The target is a Nuclear transport factor 2 family protein from Pseudomonas, and the binder is a 71-residue minibinder.

Target sequence: MNTTEQIESTIRALENKRYDAVMNKNLEELAKLAHPKLSYAHSSGGVDTLEEYLQKINTGFYVYKKIEHPIDSFTILNNIVLVRGEMNGEIIVGGEKKTLKNKTLTVWVYIAEEWRFLSYQPTPTIRMPFIS

Starting binder sequence: QESPFTDSEYVKAIKKLQAEGTPESQENYKKLIKQLVRRREAKVDGKPPPATPENAAILAEDDRIVAEALQ

In silico complex, binder last:
């Protein structure tokens, strides 16, 4: 039942769901998918809790327009899956349009009989001067 | 303590209150987001919040806010 292939298929579907949820401002789905201790990092260096992330999506401080999010690899260790991939597209942050090109790490944890979105960390890949 | 409202009803109330834009509605949708997160914590931990008078009052007020927003 829980073969490597089955876990990867499940996590791929959940990744699609979490990106669809943020693009459609589906707070219910995002809250359902997330672990309550979510740590969501941004390319800017800021880190949101689940409460902060939901609030910023709800108010339109973050707007996700069109995001491509291919998966490069999975690392499965017991009840944890590390997803390496990309997050590329256009967003709005605080009313400013931004183009994202990121390599990403996403962490899913199996707890209380569900896979839950625990952590997200981007690394920008845009060829521009570093911002200190 | 169990709320008579679903997560979907909480979210509907949150969106309606945020759109209203009054100082009270802005305070209230933030309360409901906090409660939505607490509902997820209870499910993940398998433990409801402690049954204190303070927690009961918070839940009752949040449920009242949802009820009024959805009318």
């Amino acid at each position: 039942m829980n073969t490597t292939e089955q876990i990867e298929s499940t996590i791929r579907a959940l990744e699609n769901k979490r990106y669809d949820a943020v693009m459609n401002k589906n707070l219910e789905e995002l809250a359902k998918l997330a672990h309550p201790k979510l740590s969501y990092a941004h390319s800017s260096g800021g880190v949101d809790t689940l409460e902060e992330y939901l609030q910023k999506i709800n108010t339109g401080f973050y707007v996700y327009k069109k995001i491509e999010h291919p998966i490069d690899s999975f690392t499965i260790l017991n009840n944890i899956v590390l997803v390496r991939g990309e997050m590329n597209g256009e967003i709005i942050v605080g009313g400013e349009k931004k183009t994202l090109k990121n390599k990403t790490l996403t962490v899913w944890v199996y707890i209380a009989e569900e896979w839950r979105f625990l952590s997200y960390q981007p690394t920008p890949t845009i060829r521009m001067p570093f911002i200190s | 303590q169990e709320s008579p409202f679903t997560d979907s009803e909480y979210v509907k109330a949150i969106k309606k209150l945020q759109a209203e834009g009054t100082p009270e509605s802005q305070e209230n949708y933030k309360k409901l987001i906090k409660q939505l997160v607490r509902r997820r914590e209870a499910k993940v931990d398998g433990k409801p919040p402690p049954a204190t008078p303070e927690n009961a009052a918070i839940l009752a007020e949040d449920d009242r806010i949802v009820a009024e927003a959805l009318q």

The structures and the outcomes below were all computed, not measured, so every effect on binding is a prediction drawn from models.

### K15I, helix 1

Binding to the target after K15I was predicted to improve, and the mutant became the best design so far. K15 of the binder sits on helix 1, where its side chain had hydrogen-bonded to the backbone of target K25. I15 cannot make that bond, and its only contact was a slight one with target N58. The mutation therefore exchanged a charged, hydrogen-bonding side chain for an apolar one that made little contact of its own. The contacts do not explain the gain, though they do suggest that the bond to K25 was dispensable.

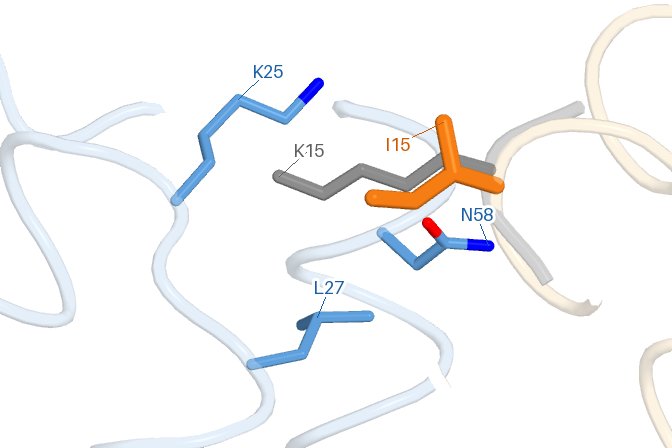
Close-up of K15I with target residues K25, L27 and N58, the old side chain in gray, the new one in orange and the target in blue. In every panel, a dashed line is a polar contact in that particular model; the text follows the consensus of the predictions, so the two can differ.

### Y29E, helix 2

With Y29E applied, contact with the target was expected to hold at about the same strength, so the best design so far stayed as it was, with Y29. This tyrosine, on helix 2 of the binder, had touched target N58 and T59 only lightly. E29 formed a hydrogen bond with N58 instead. Elsewhere, binder S8 gained a hydrogen bond to target E28, while V11 lost its contact with L27 and V44 lost its contact with H35. The new polar contacts may roughly have offset the lost apolar ones, which would fit a mutant that came out level.

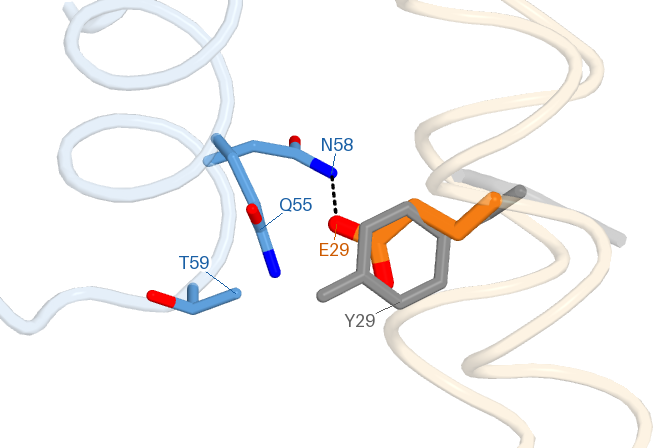
Close-up of Y29E with target residues Q55, N58 and T59.

### I33V, helix 2

As for I33V, the binder ended up with far worse predicted binding, and I33 was kept. I33 lies on helix 2 against target E51, L54 and Q55, a patch with an apolar leucine between two polar residues. V33 touched the same three residues, so the list of contacts shows no difference. What changed was size: valine is one carbon smaller than isoleucine. The likely reason for the loss is that the smaller side chain filled the space against this patch less well.

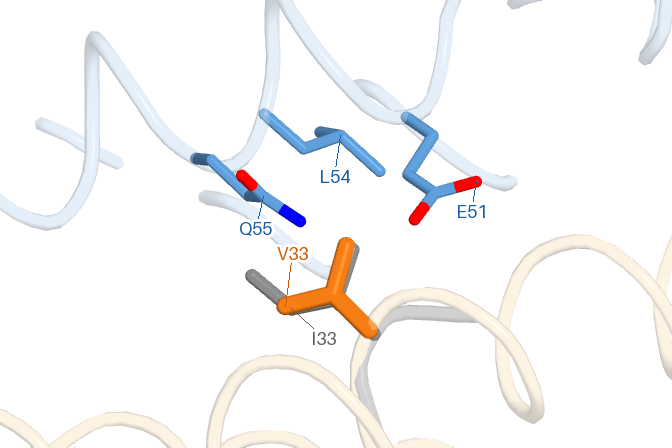
Close-up of I33V with target residues E51, L54 and Q55.

### Q18N, helix 1

Binding to the target after Q18N was predicted to be far weaker, so the mutation was not carried forward. Q18 is on helix 1 of the binder, where it rested against target T59. N18 carries the same amide group on a shorter side chain, and it made only slight contact with N58 and T59. Binder S8 gained a hydrogen bond to target E28, but that did not rescue the mutant. Since the chemistry of the two side chains is so alike, the lost reach is the probable cause.

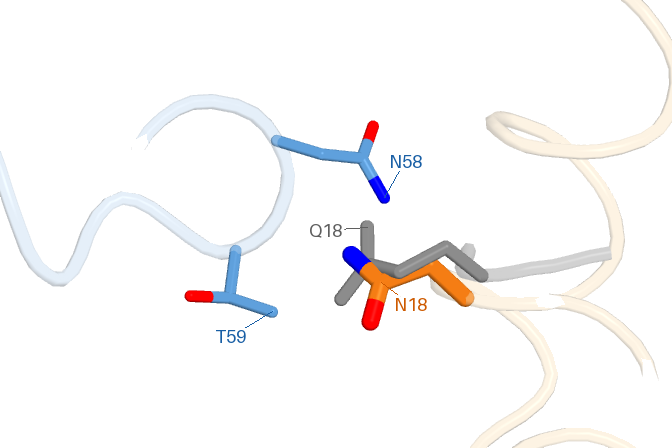
Close-up of Q18N with target residues N58 and T59.

### K34L, helix 2

When K34L was applied, contact with the target was expected to weaken greatly, and K34 stayed in the best design so far. This lysine on helix 2 lay against target E51, placing a positive charge beside a negative one. L34 is apolar and has no charge to offer. The modelling gave no reliable placement for this mutant, so its new contacts cannot be read. The loss of a favorable charge pairing with E51 is a reasonable explanation, but only an inference.

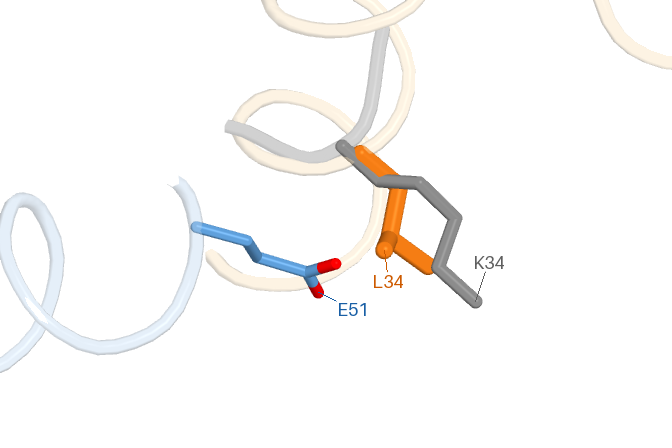
Close-up of K34L, laid onto the pose of the earlier design, with target residue E51.

### E41R, helix 2

As for E41R, the binder was predicted to bind worse, and the best design so far kept E41. The glutamate sits on helix 2 against target P36. R41 still touched P36, so the direct contact survived a complete reversal of charge. Away from the mutation, binder S8 gained a hydrogen bond to target E28 and V44 lost its contact with H35. P36 is followed in the target by the positively charged K37, so a second positive charge may have been unwelcome here.

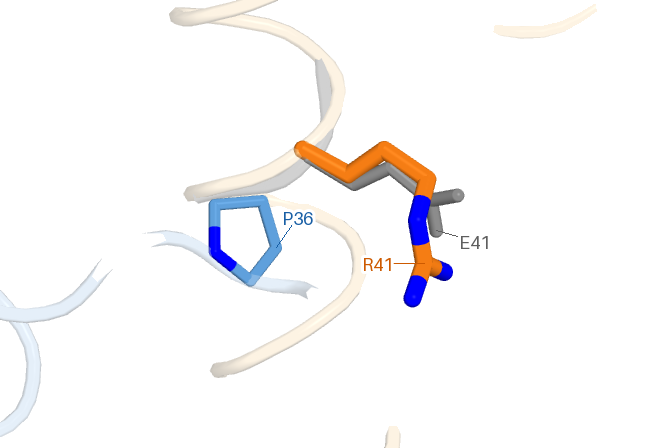
Close-up of E41R with target residue P36.

### V37I, helix 2

Binding to the target after V37I was predicted to fall sharply, and V37 was retained. V37 lies on helix 2 against target L50 and E51. I37 is equally apolar but one carbon larger, and it contacted the same two residues. S8 of the binder again gained a hydrogen bond to target E28, with no benefit to the overall result. The contacts alone do not explain so large a loss, though the extra bulk may have been hard to fit at this point.

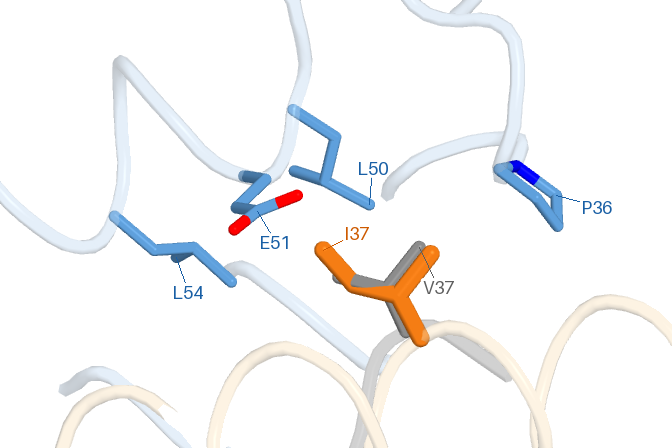
Close-up of V37I with target residues P36, L50, E51 and L54.

### K30V, helix 2

When K30V was applied, contact with the target was expected to become much weaker, so the mutant was set aside. K30 is on helix 2, and its long side chain lay against target Q55. V30 is short, apolar and uncharged. No dependable pose came out of the modelling, which leaves the fate of the Q55 contact unknown. A valine probably suits a polar partner such as Q55 less well than a long, charged lysine does.

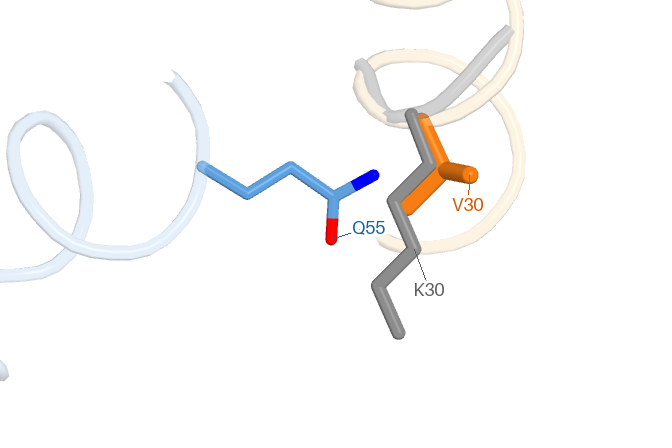
Close-up of K30V, laid onto the pose of the earlier design, with target residue Q55.

### V44I, helix 2

As for V44I, the binder ended up with worse predicted binding, and V44 remained in the best design so far. V44 sits near the end of helix 2 and met four target residues: H35, P36, I111 and R116. I44 kept P36, I111 and R116, lost H35 and gained A112. The total was the same but the set had shifted. One extra carbon may have been enough to disturb the fit around this side chain.

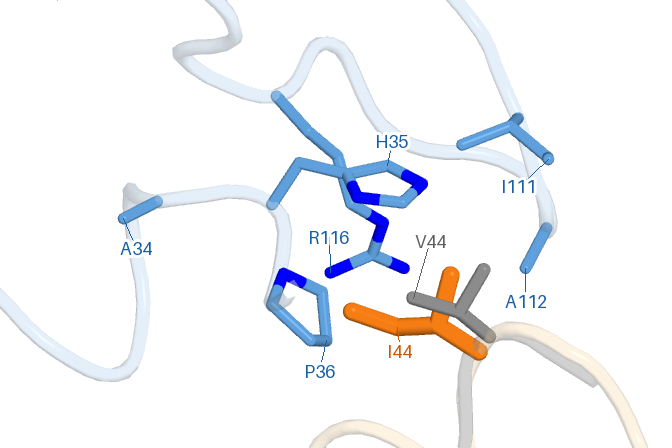
Close-up of V44I with target residues A34, H35, P36, I111, A112 and R116.

### V44F, helix 2

Binding to the target after V44F was predicted to be far poorer, and V44 was kept again. The starting point was the same valine, in contact with target H35, P36, I111 and R116. F44, which is much larger and aromatic, held on to H35, P36 and R116 but lost I111, the most apolar of the four. The ring was probably too bulky for a site that valine already filled.

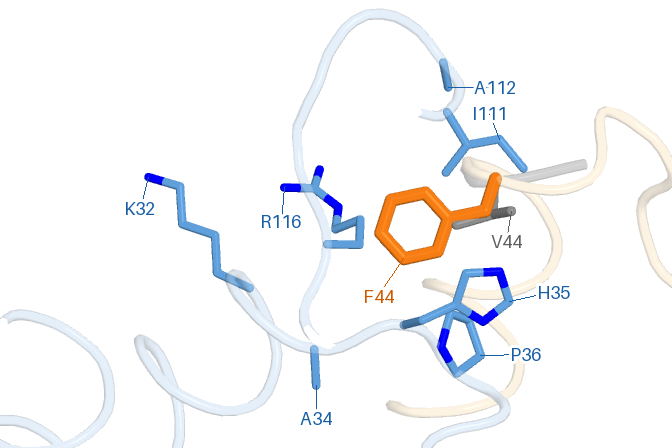
Close-up of V44F with target residues K32, A34, H35, P36, I111, A112 and R116.

### I14V, helix 1

When I14V was applied, contact with the target was expected to weaken greatly, so I14 stayed. This isoleucine on helix 1 touched target L27 and N58 only lightly, and V14 did the same. The visible differences lay on helix 2 of the binder, where L36 lost its contact with target A31 and V44 lost its contact with H35. A loss this large from a position that hardly meets the target suggests that I14 matters indirectly, perhaps by helping to hold the binder's own shape.

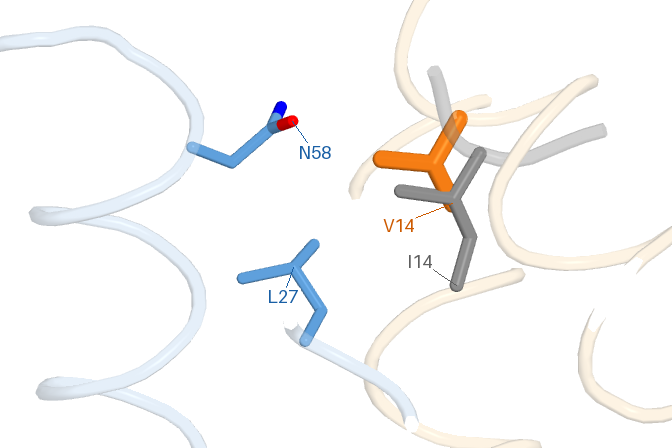
Close-up of I14V with target residues L27 and N58.

### E41Q, helix 2

As for E41Q, the binder was predicted to bind better, and the mutant became the best design so far, now carrying I15 and Q41. E41 had rested against target P36, and Q41 did too, with a side chain of nearly the same size but no charge. Two neighbors on helix 2 changed as well: V37 gained a contact with P36, and R40 no longer sat close to the like-charged R116 of the target. Easing that repulsion may have contributed to the gain.

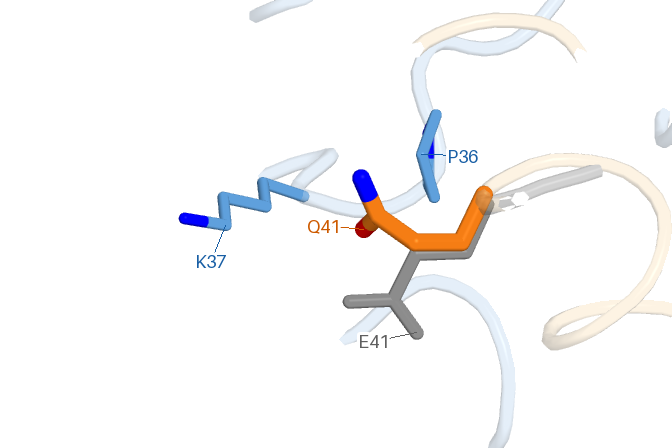
Close-up of E41Q with target residues P36 and K37.

### Q41N, helix 2

Binding to the target after Q41N was predicted to drop steeply, and Q41 was kept. The glutamine had lain against target P36. N41 has the same amide on a side chain one carbon shorter. The model settled on no trustworthy pose, so it is not known whether P36 was still touched. As both side chains are polar and uncharged, the shorter reach is the likeliest culprit.

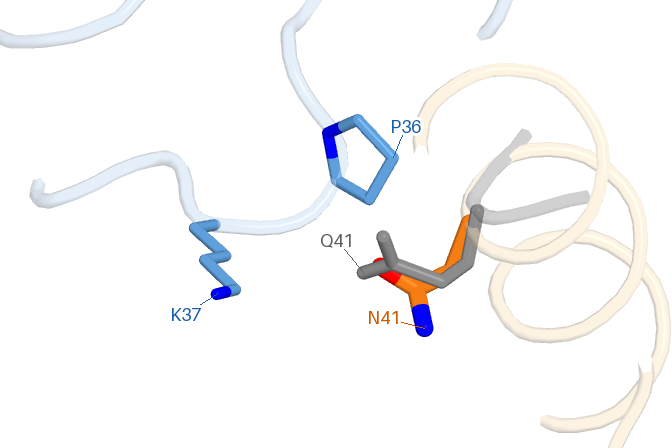
Close-up of Q41N with target residues P36 and K37.

### I14D, helix 1

When I14D was applied, contact with the target was expected to weaken greatly, and I14 was retained. The isoleucine's own contacts, with target L27 and N58, were slight. D14 is smaller, polar and negatively charged, and the mutant had no pose firm enough to interpret. A charge probably sits badly where an apolar side chain had been.

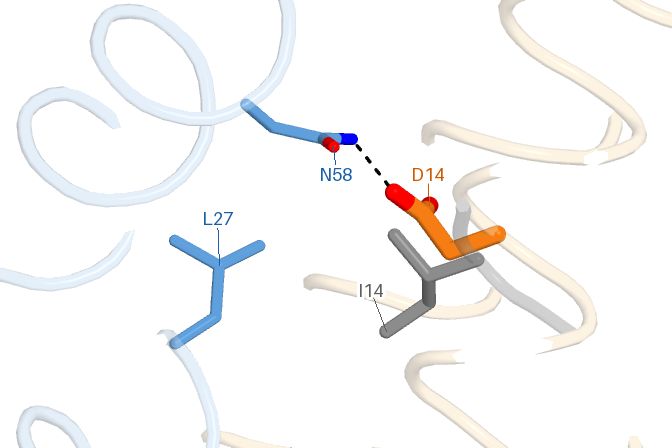
Close-up of I14D with target residues L27 and N58.

### L36Q, helix 2

As for L36Q, the binder ended up with far worse predicted binding, so L36 stayed in place. L36 is on helix 2, where it lay against target A31, one apolar side chain against another. Q36 is similar in length but polar. The mutant's pose could not be trusted, so the contact with A31 cannot be followed. The likely reason is that a polar amide is a poor partner for A31.

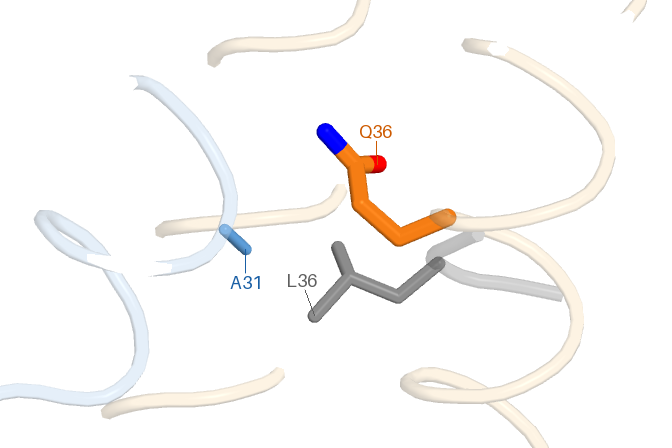
Close-up of L36Q with target residue A31.

### V44A, helix 2

Binding to the target after V44A was predicted to be far weaker, and the best design so far again kept V44. The valine had touched target H35, P36, I111 and R116. A44 is apolar too, but much smaller, and no credible pose was obtained. Alanine probably left part of the space filled by valine empty.

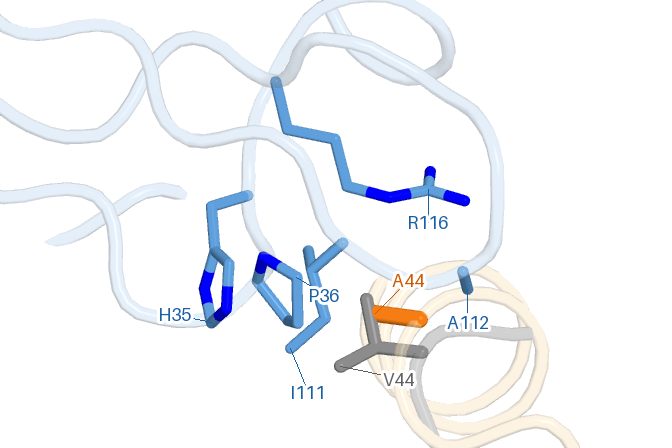
Close-up of V44A, laid onto the pose of the earlier design, with target residues H35, P36, I111, A112 and R116.

### The final design

The overall best was the K15I/E41Q mutant, predicted to bind far better than the starting design.

Final binder sequence: QESPFTDSEYVKAIIKLQAEGTPESQENYKKLIKQLVRRRQAKVDGKPPPATPENAAILAEDDRIVAEALQ

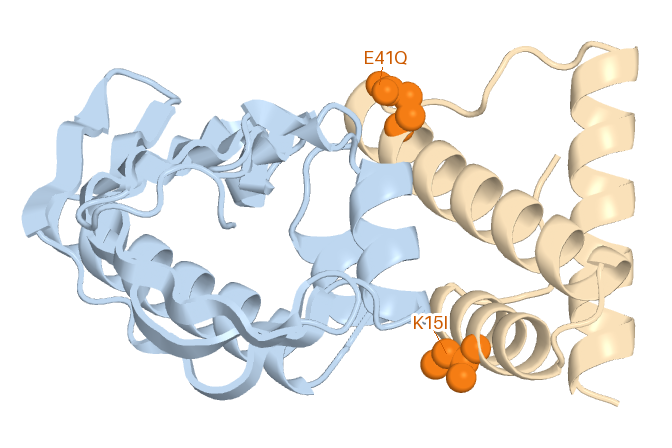
The whole final complex, with the target in pale blue, the binder in pale orange, and the side chains that differ from the start, I15 and Q41, as orange spheres.

### What this target wants from a binder

The predictions favor a binder whose helix 2 carries most of the interface, supported by helix 1. Along helix 2, the apolar positions were exacting about size. I33, against E51, L54 and Q55, should stay isoleucine rather than valine. V37, against P36, L50 and E51, should stay valine rather than isoleucine. V44, against H35, P36, I111 and R116, did best as valine, since alanine, isoleucine and phenylalanine were all predicted to be worse. L36 should remain apolar to face A31.

Between these, the polar positions favored length and suitable charge. Lysine suited position 34, beside the negative E51, and position 30, beside Q55, though only one replacement was tried at each. Position 41, against P36, favored a long, uncharged glutamine over glutamate, arginine or the shorter asparagine. Position 29 was more forgiving, with tyrosine and glutamate predicted to be about equal.

On helix 1, Q18 needed its full length to reach N58 and T59. Isoleucine was favored at position 15 for reasons the contacts do not reveal, and at position 14 it seems to matter more than its slight contacts would suggest.

The predictions advise against trimming or enlarging a side chain that already fits, adding positive charge near P36, and putting polar groups where the binder meets the target with apolar ones. They also warn against judging a mutation by its contacts alone: I33V and V37I kept theirs and were still predicted to bind far worse, and a new hydrogen bond from S8 to E28 never coincided with a gain.